The target is a DUF1330 domain-containing protein from Gammaproteobacteria.

Target sequence: MPAFLIVHSKLTDADAFEHYVKAAGPSLERYQGTYLLGGSLSEVLEGSHDKDRTVIFQFPSIEDAKSWYQSEEYRSVKPLREHTGAFDFVLVNSF

Starting minibinder: DDDEFLSPDERRRRRRLRRLIRRIQFFYYLYQIFNDDGDEDDEELERRMRRFVEDLKGYSKEEIEEALQYASQKMPPEFIALLRKLLQ

Folding the sequences together gives this model.
Amino acid sequence: MPAFLIVHSKLTDADAFEHYVKAAGPSLERYQGTYLLGGSLSEVLEGSHDKDRTVIFQFPSIEDAKSWYQSEEYRSVKPLREHTGAFDFVLVNSF
Amino acid sequence: DDDEFLSPDERRRRRRLRRLIRRIQFFYYLYQIFNDDGDEDDEELERRMRRFVEDLKGYSKEEIEEALQYASQKMPPEFIALLRKLLQ
């Protein structure tokens, strides 16, 4: 069953974030993470939401996504994301 | 499941194609975040993207075009044109 990593972000340093994204790419590939879609906030129609970008990645399984997040490959580059913005990383299973 | 009935060489080719598709999709993600600034001109966007094309240069032109058939259905023509330009 596919799983989805949903990342909501608000960037404060776009250049540093781009560096992090480039460095993180190989870790996603290793665990078969695939960019599905992304976009910028248009407006909040109901409720509250404090981020202005959303990106969704798909993994073959929730286990692949968890393994990626806990992997040495990702952990080694994760510090590059520090101070680039605020992030919510959410994993969901497909129904 | 389809992989069960493929020769070892065909399975390897399928995995290589899937990897290429994922790399093109990731390249498109980079394009979107670079282009989202709205103020980048085309020359600057091309310069920034050129650094990421290296992961794609190990593939033949035929492989790239095959992968684009699967990946390009959701991608704008200007992105496809940029990708082809960088792979020349």

All structures and binding changes described here are computational predictions, not experimental observations.

## Mutant 1: L30->F

The binder substitution L30->F is predicted to be strongly deleterious. L30, on helix 1, rests against target V21, and with phenylalanine there the binder has no reliable placement. The ring may be too bulky for that space. The starting design remains the incumbent, meaning the best so far.

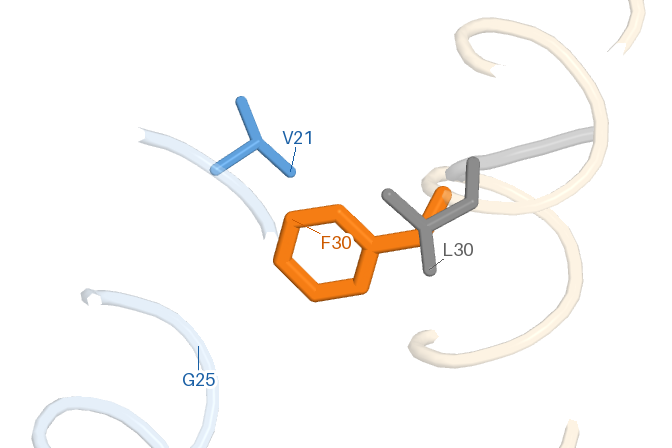
L30->F beside target V21 and G25, with the old side chain gray, the new one orange and target residues blue. Throughout, dashed lines are the polar contacts of just the one model drawn; the description keeps to bonds found in a majority of the models.

## Mutant 2: F26->L

F26->L, a turn earlier on helix 1, is predicted to be neutral. Phenylalanine lies over target V21 and G25, whereas leucine touches target F57. Binder Y29 and L30 pick up target F17, but binder Y29 and I33 let go of target V21. The gains and losses seem to cancel, and F26 stays.

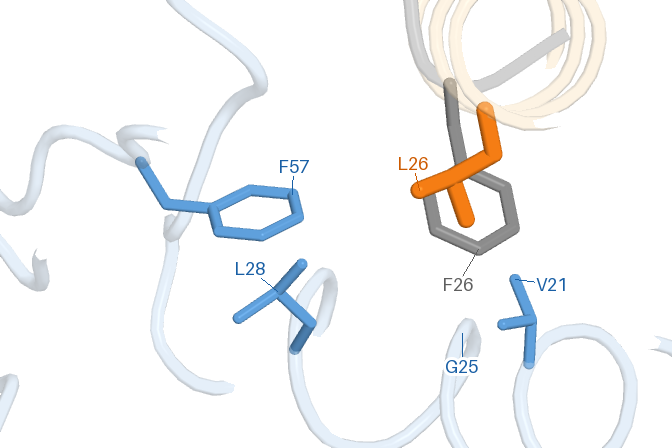
F26->L with target V21, G25, L28 and F57.

## Mutant 3: F26->I

F26->I is expected to hurt. No dependable complex emerges to show what replaces the ring's contacts with target V21 and G25. Since leucine is tolerated at the same size, shape is the likely problem: isoleucine branches right beside the backbone.

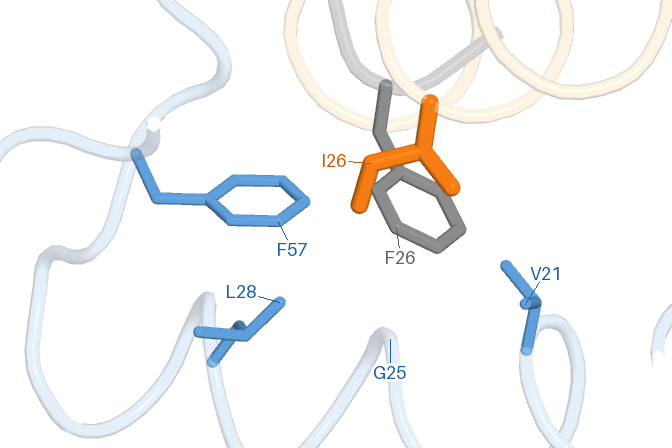
F26->I among target V21, G25, L28 and F57.

## Mutant 4: Q32->D and F34->H

Together, Q32->D and F34->H are expected to hurt badly. In the incumbent's helix 1, Q32 hydrogen-bonds to target Y35 and F34 leans on target E18. Aspartate may fall short of the tyrosine, and histidine offers less nonpolar surface. The mutant's docking is uncertain, though, and neither substitution can be blamed alone.

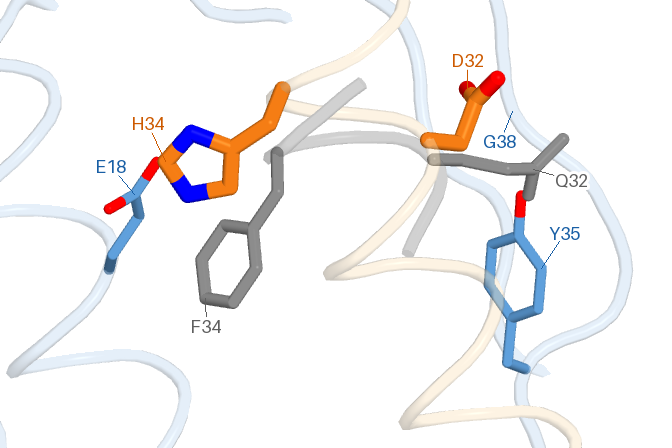
Q32->D and F34->H laid onto the incumbent's pose, with target E18, Y35 and G38.

## Mutant 5: Y29->H and F52->D

The pair Y29->H and F52->D is predicted to be highly deleterious. Y29, on helix 1, sits against target V21, Y35, V55 and F57, while F52, on helix 2, touches target K22. The mutant cannot be placed with confidence. Histidine probably covers that hydrophobic patch poorly, but the aspartate could also contribute.

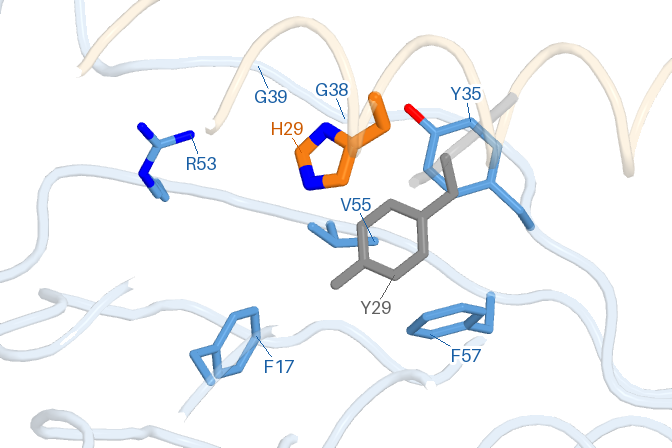
Y29->H with target residues including F17, Y35, V55 and F57.

## Mutant 6: F52->H

F52->H is expected to make little difference. Histidine keeps the contact with target K22 and adds target E18 and V21. The binder also shifts: its F26 reaches target Y35 and F57, while its R22 and R23 lose their packing against target Q32, T34 and E29. It looks like an even trade, and the incumbent stands.

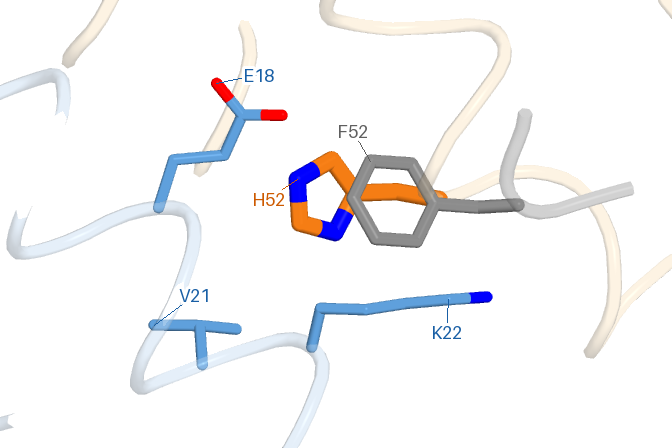
F52->H next to target E18, V21 and K22.

## Mutant 7: F26->Y

F26->Y is predicted to be severely deleterious. Only a hydroxyl is added to the ring that covers target V21 and G25, yet the binding mode becomes uncertain. Plausibly this snug, nonpolar site offers the hydroxyl neither room nor a hydrogen-bond partner.

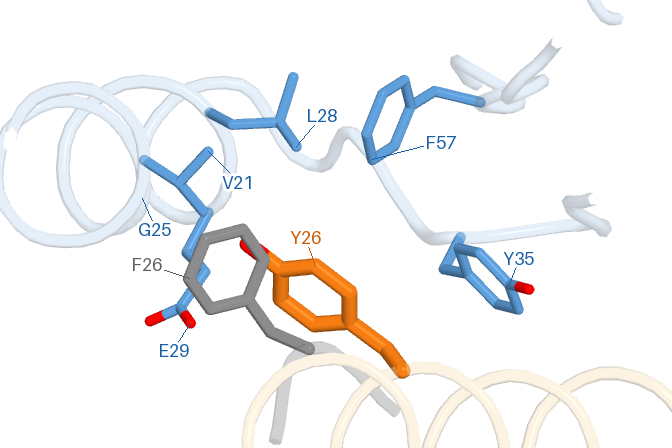
F26->Y amid target V21, G25, L28, E29, Y35 and F57.

## Mutant 8: F52->R and K74->Y

Combining F52->R with K74->Y is expected to hurt a great deal. Arginine puts a positive charge where binder F52 meets target K22, so repulsion is a reasonable guess. Binder K74, on helix 3, has no consistent target contact, but with no trustworthy complex and no separate test, its substitution cannot be cleared.

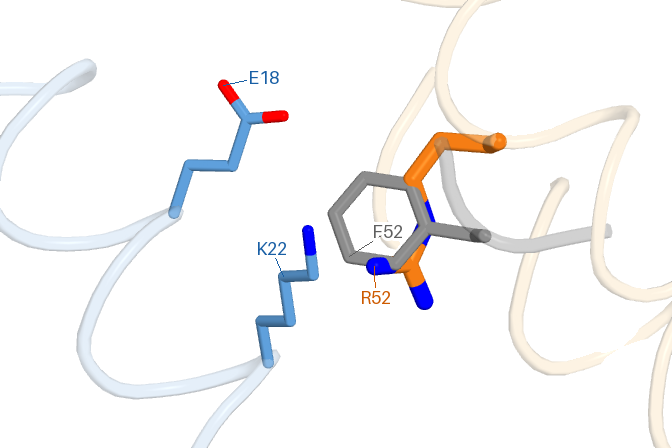
F52->R near target E18 and K22.

## Mutant 9: R51->D

R51->D, on helix 2, is predicted to be beneficial. The arginine sits close to another positive charge, target K22. Aspartate makes no lasting contact of its own, so the gain probably comes from relieving repulsion. Packing adjusts too: binder F26 gains target L28 and F57, and binder L30 takes over from F52 against target K22. This mutant becomes the incumbent.

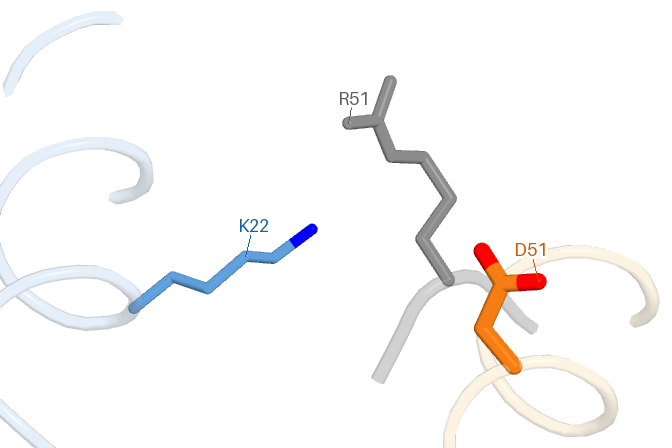
R51->D beside target K22.

## Mutant 10: Q32->E

Against the new incumbent, Q32->E is predicted to be neutral. Glutamate keeps the hydrogen bond to target Y35 and adds some packing against it. A negative charge is apparently acceptable here when the side chain has glutamine's length. The substitution is not carried forward.

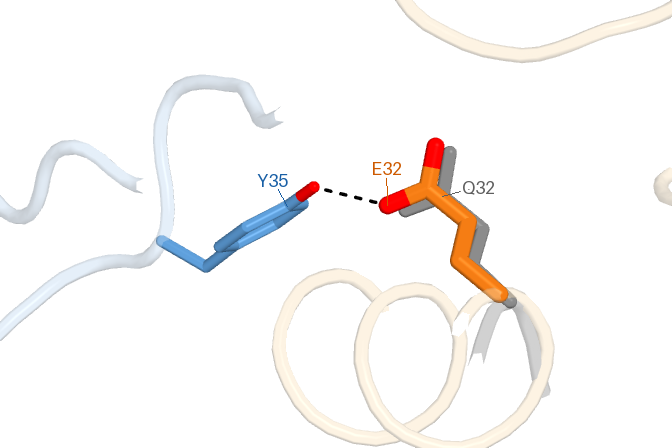
Q32->E with target Y35.

## Mutant 11: Q25->F and L30->R

Q25->F with L30->R, both on helix 1, is expected to hurt severely. Phenylalanine cannot make the hydrogen bond from binder Q25 to the backbone of target Y35. Arginine brings a charge to where binder L30 meets target V21 and K22. Either could be why the mutant finds no convincing fit.

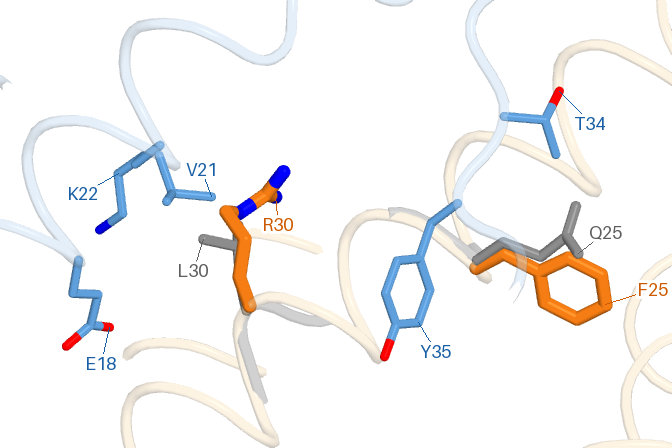
Q25->F and L30->R overlaid on the incumbent's pose, with target E18, V21, K22, T34 and Y35.

## Mutant 12: F26->M

F26->M is predicted to be strongly deleterious. The incumbent's ring spans target V21, G25, L28 and F57, and methionine retains only F57. Neighbours rearrange, with binder I33 leaving target E18 and V21 for target R53. Hydrophobicity alone seems insufficient, as a flexible chain covers this surface less well than a flat ring.

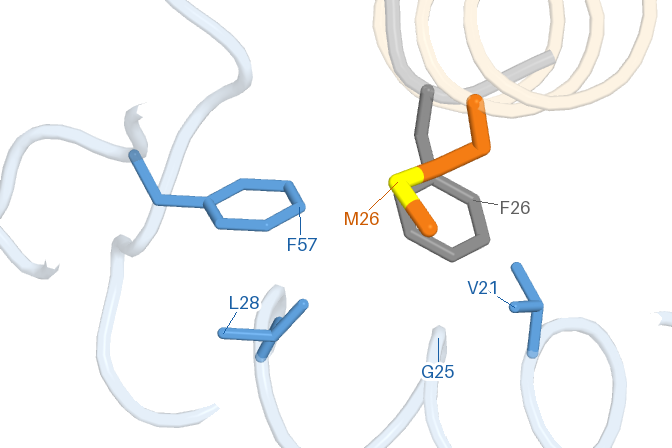
F26->M against target V21, G25, L28 and F57.

## Mutant 13: Y29->N

Y29->N is expected to hurt greatly. Small, polar asparagine is unlikely to replace tyrosine's coverage of target V21, Y35, V55 and F57, and the binder's position is left unresolved. As a lone substitution, this is direct evidence that the predicted binding depends on Y29.

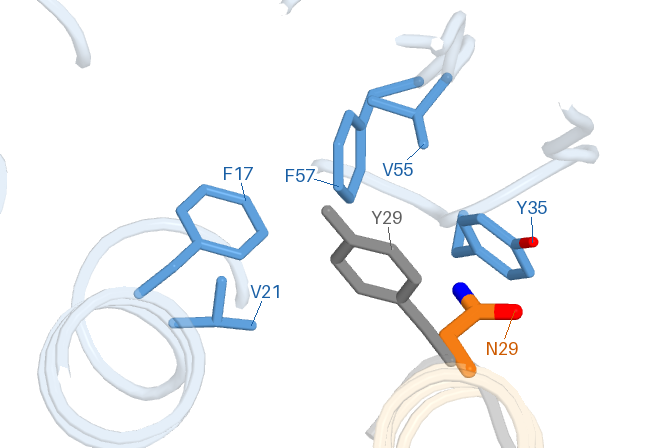
Y29->N placed on the incumbent's pose, with target F17, V21, Y35, V55 and F57.

## Mutant 14: L30->K

L30->K is predicted to be highly deleterious. Leucine touches target V21 and K22, whereas lysine yields no credible complex, perhaps because its charge suits neither neighbour. Taken with L30->F, this suggests that the position needs a nonpolar side chain of moderate size.

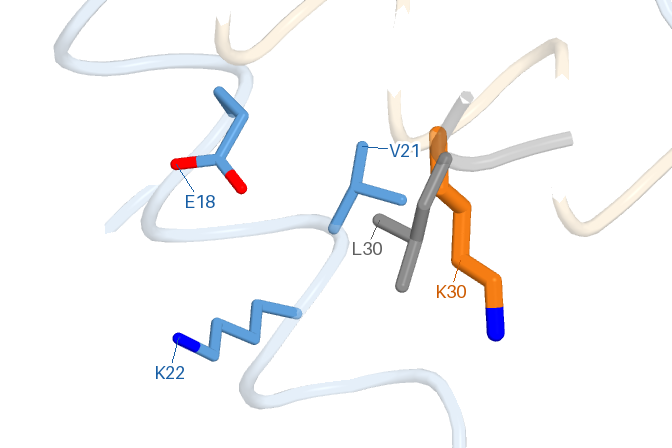
L30->K near target E18, V21 and K22.

## Mutant 15: Y29->V and I33->R

Y29->V plus I33->R is expected to hurt badly. Valine lacks the reach of binder Y29, and arginine replaces a helix 1 isoleucine nestled against target F17, E18 and V21. Lost hydrophobic packing is the likely cause, but the mutant has no clear docking and the two effects cannot be separated.

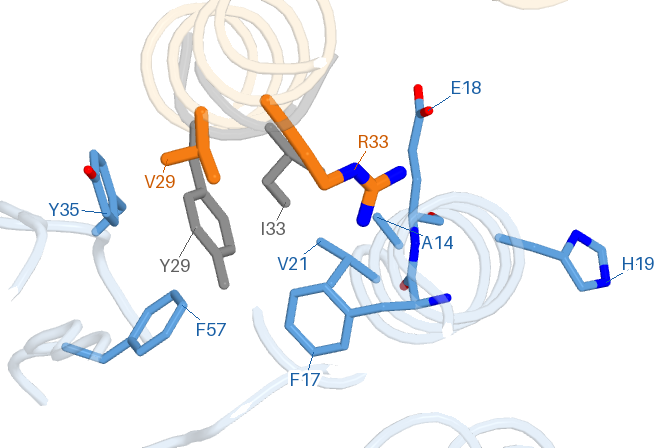
Y29->V and I33->R laid onto the incumbent's pose, with target residues including F17, E18, V21, Y35 and F57.

## Mutant 16: R12->E and Q25->S

R12->E together with Q25->S is predicted to be beneficial. Binder position 12, on helix 1, has no persistent target contact before or after. Serine gives up glutamine's hydrogen bond to the backbone of target Y35 and only grazes that residue. The contacts do not explain the gain, and neither substitution can take sole credit. Both join R51->D in the incumbent.

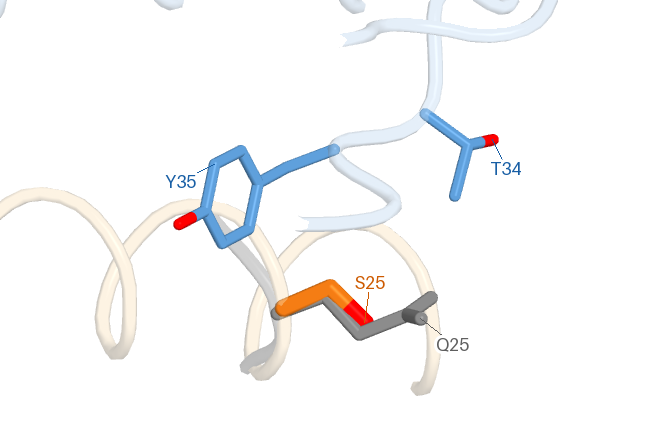
Q25->S beside target T34 and Y35.

## Mutant 17: D37->K

D37->K, on helix 1, is expected to help. The aspartate sits near two like charges, target D15 and E18. Lysine forms salt bridges with both and also rests against target A14, so repulsion appears to become attraction. The substitution is kept.

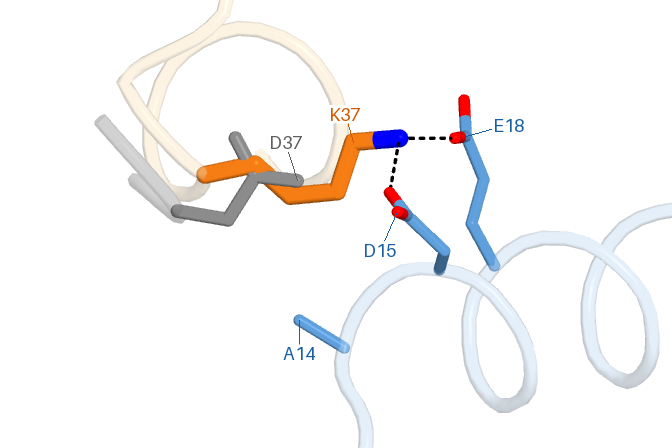
D37->K with target A14, D15 and E18.

## The resulting design

The best design carries R12->E, Q25->S, D37->K and R51->D. It is predicted to bind far better than the start, with a confidently modelled interface.

Final sequence: DDDEFLSPDERERRRRLRRLIRRISFFYYLYQIFNDKGDEDDEELERRMRDFVEDLKGYSKEEIEEALQYASQKMPPEFIALLRKLLQ

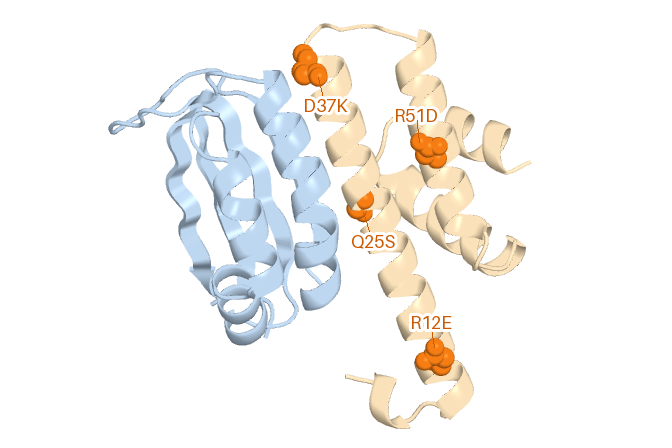
The whole final complex, with the target pale blue, the binder pale orange and side chains that differ from the start as orange spheres.

## What this target wants

The predictions favor a hydrophobic face on binder helix 1, gathered around target V21. Binder position 26 does best with phenylalanine, which also covers target G25, L28 and F57. Leucine is tolerated there in the starting design, but isoleucine, tyrosine and methionine are disfavored. Position 29 favors tyrosine's large ring against target Y35, V55 and F57, and position 30 prefers leucine to a bulkier or positively charged residue. Binder I33 extends this face toward target F17, though it is never changed alone.

At the rim, binder position 32 can hydrogen-bond to target Y35 as either glutamine or glutamate, and position 52 accepts phenylalanine or histidine. The modelled charges are complementary: binder K37 pairs with target D15 and E18, binder R48 with target E18, and binder R22 with target E29. The predictions favor keeping the hydrophobic centre intact and avoiding like charges around it, particularly an acid at binder position 37 or a base at binder position 51.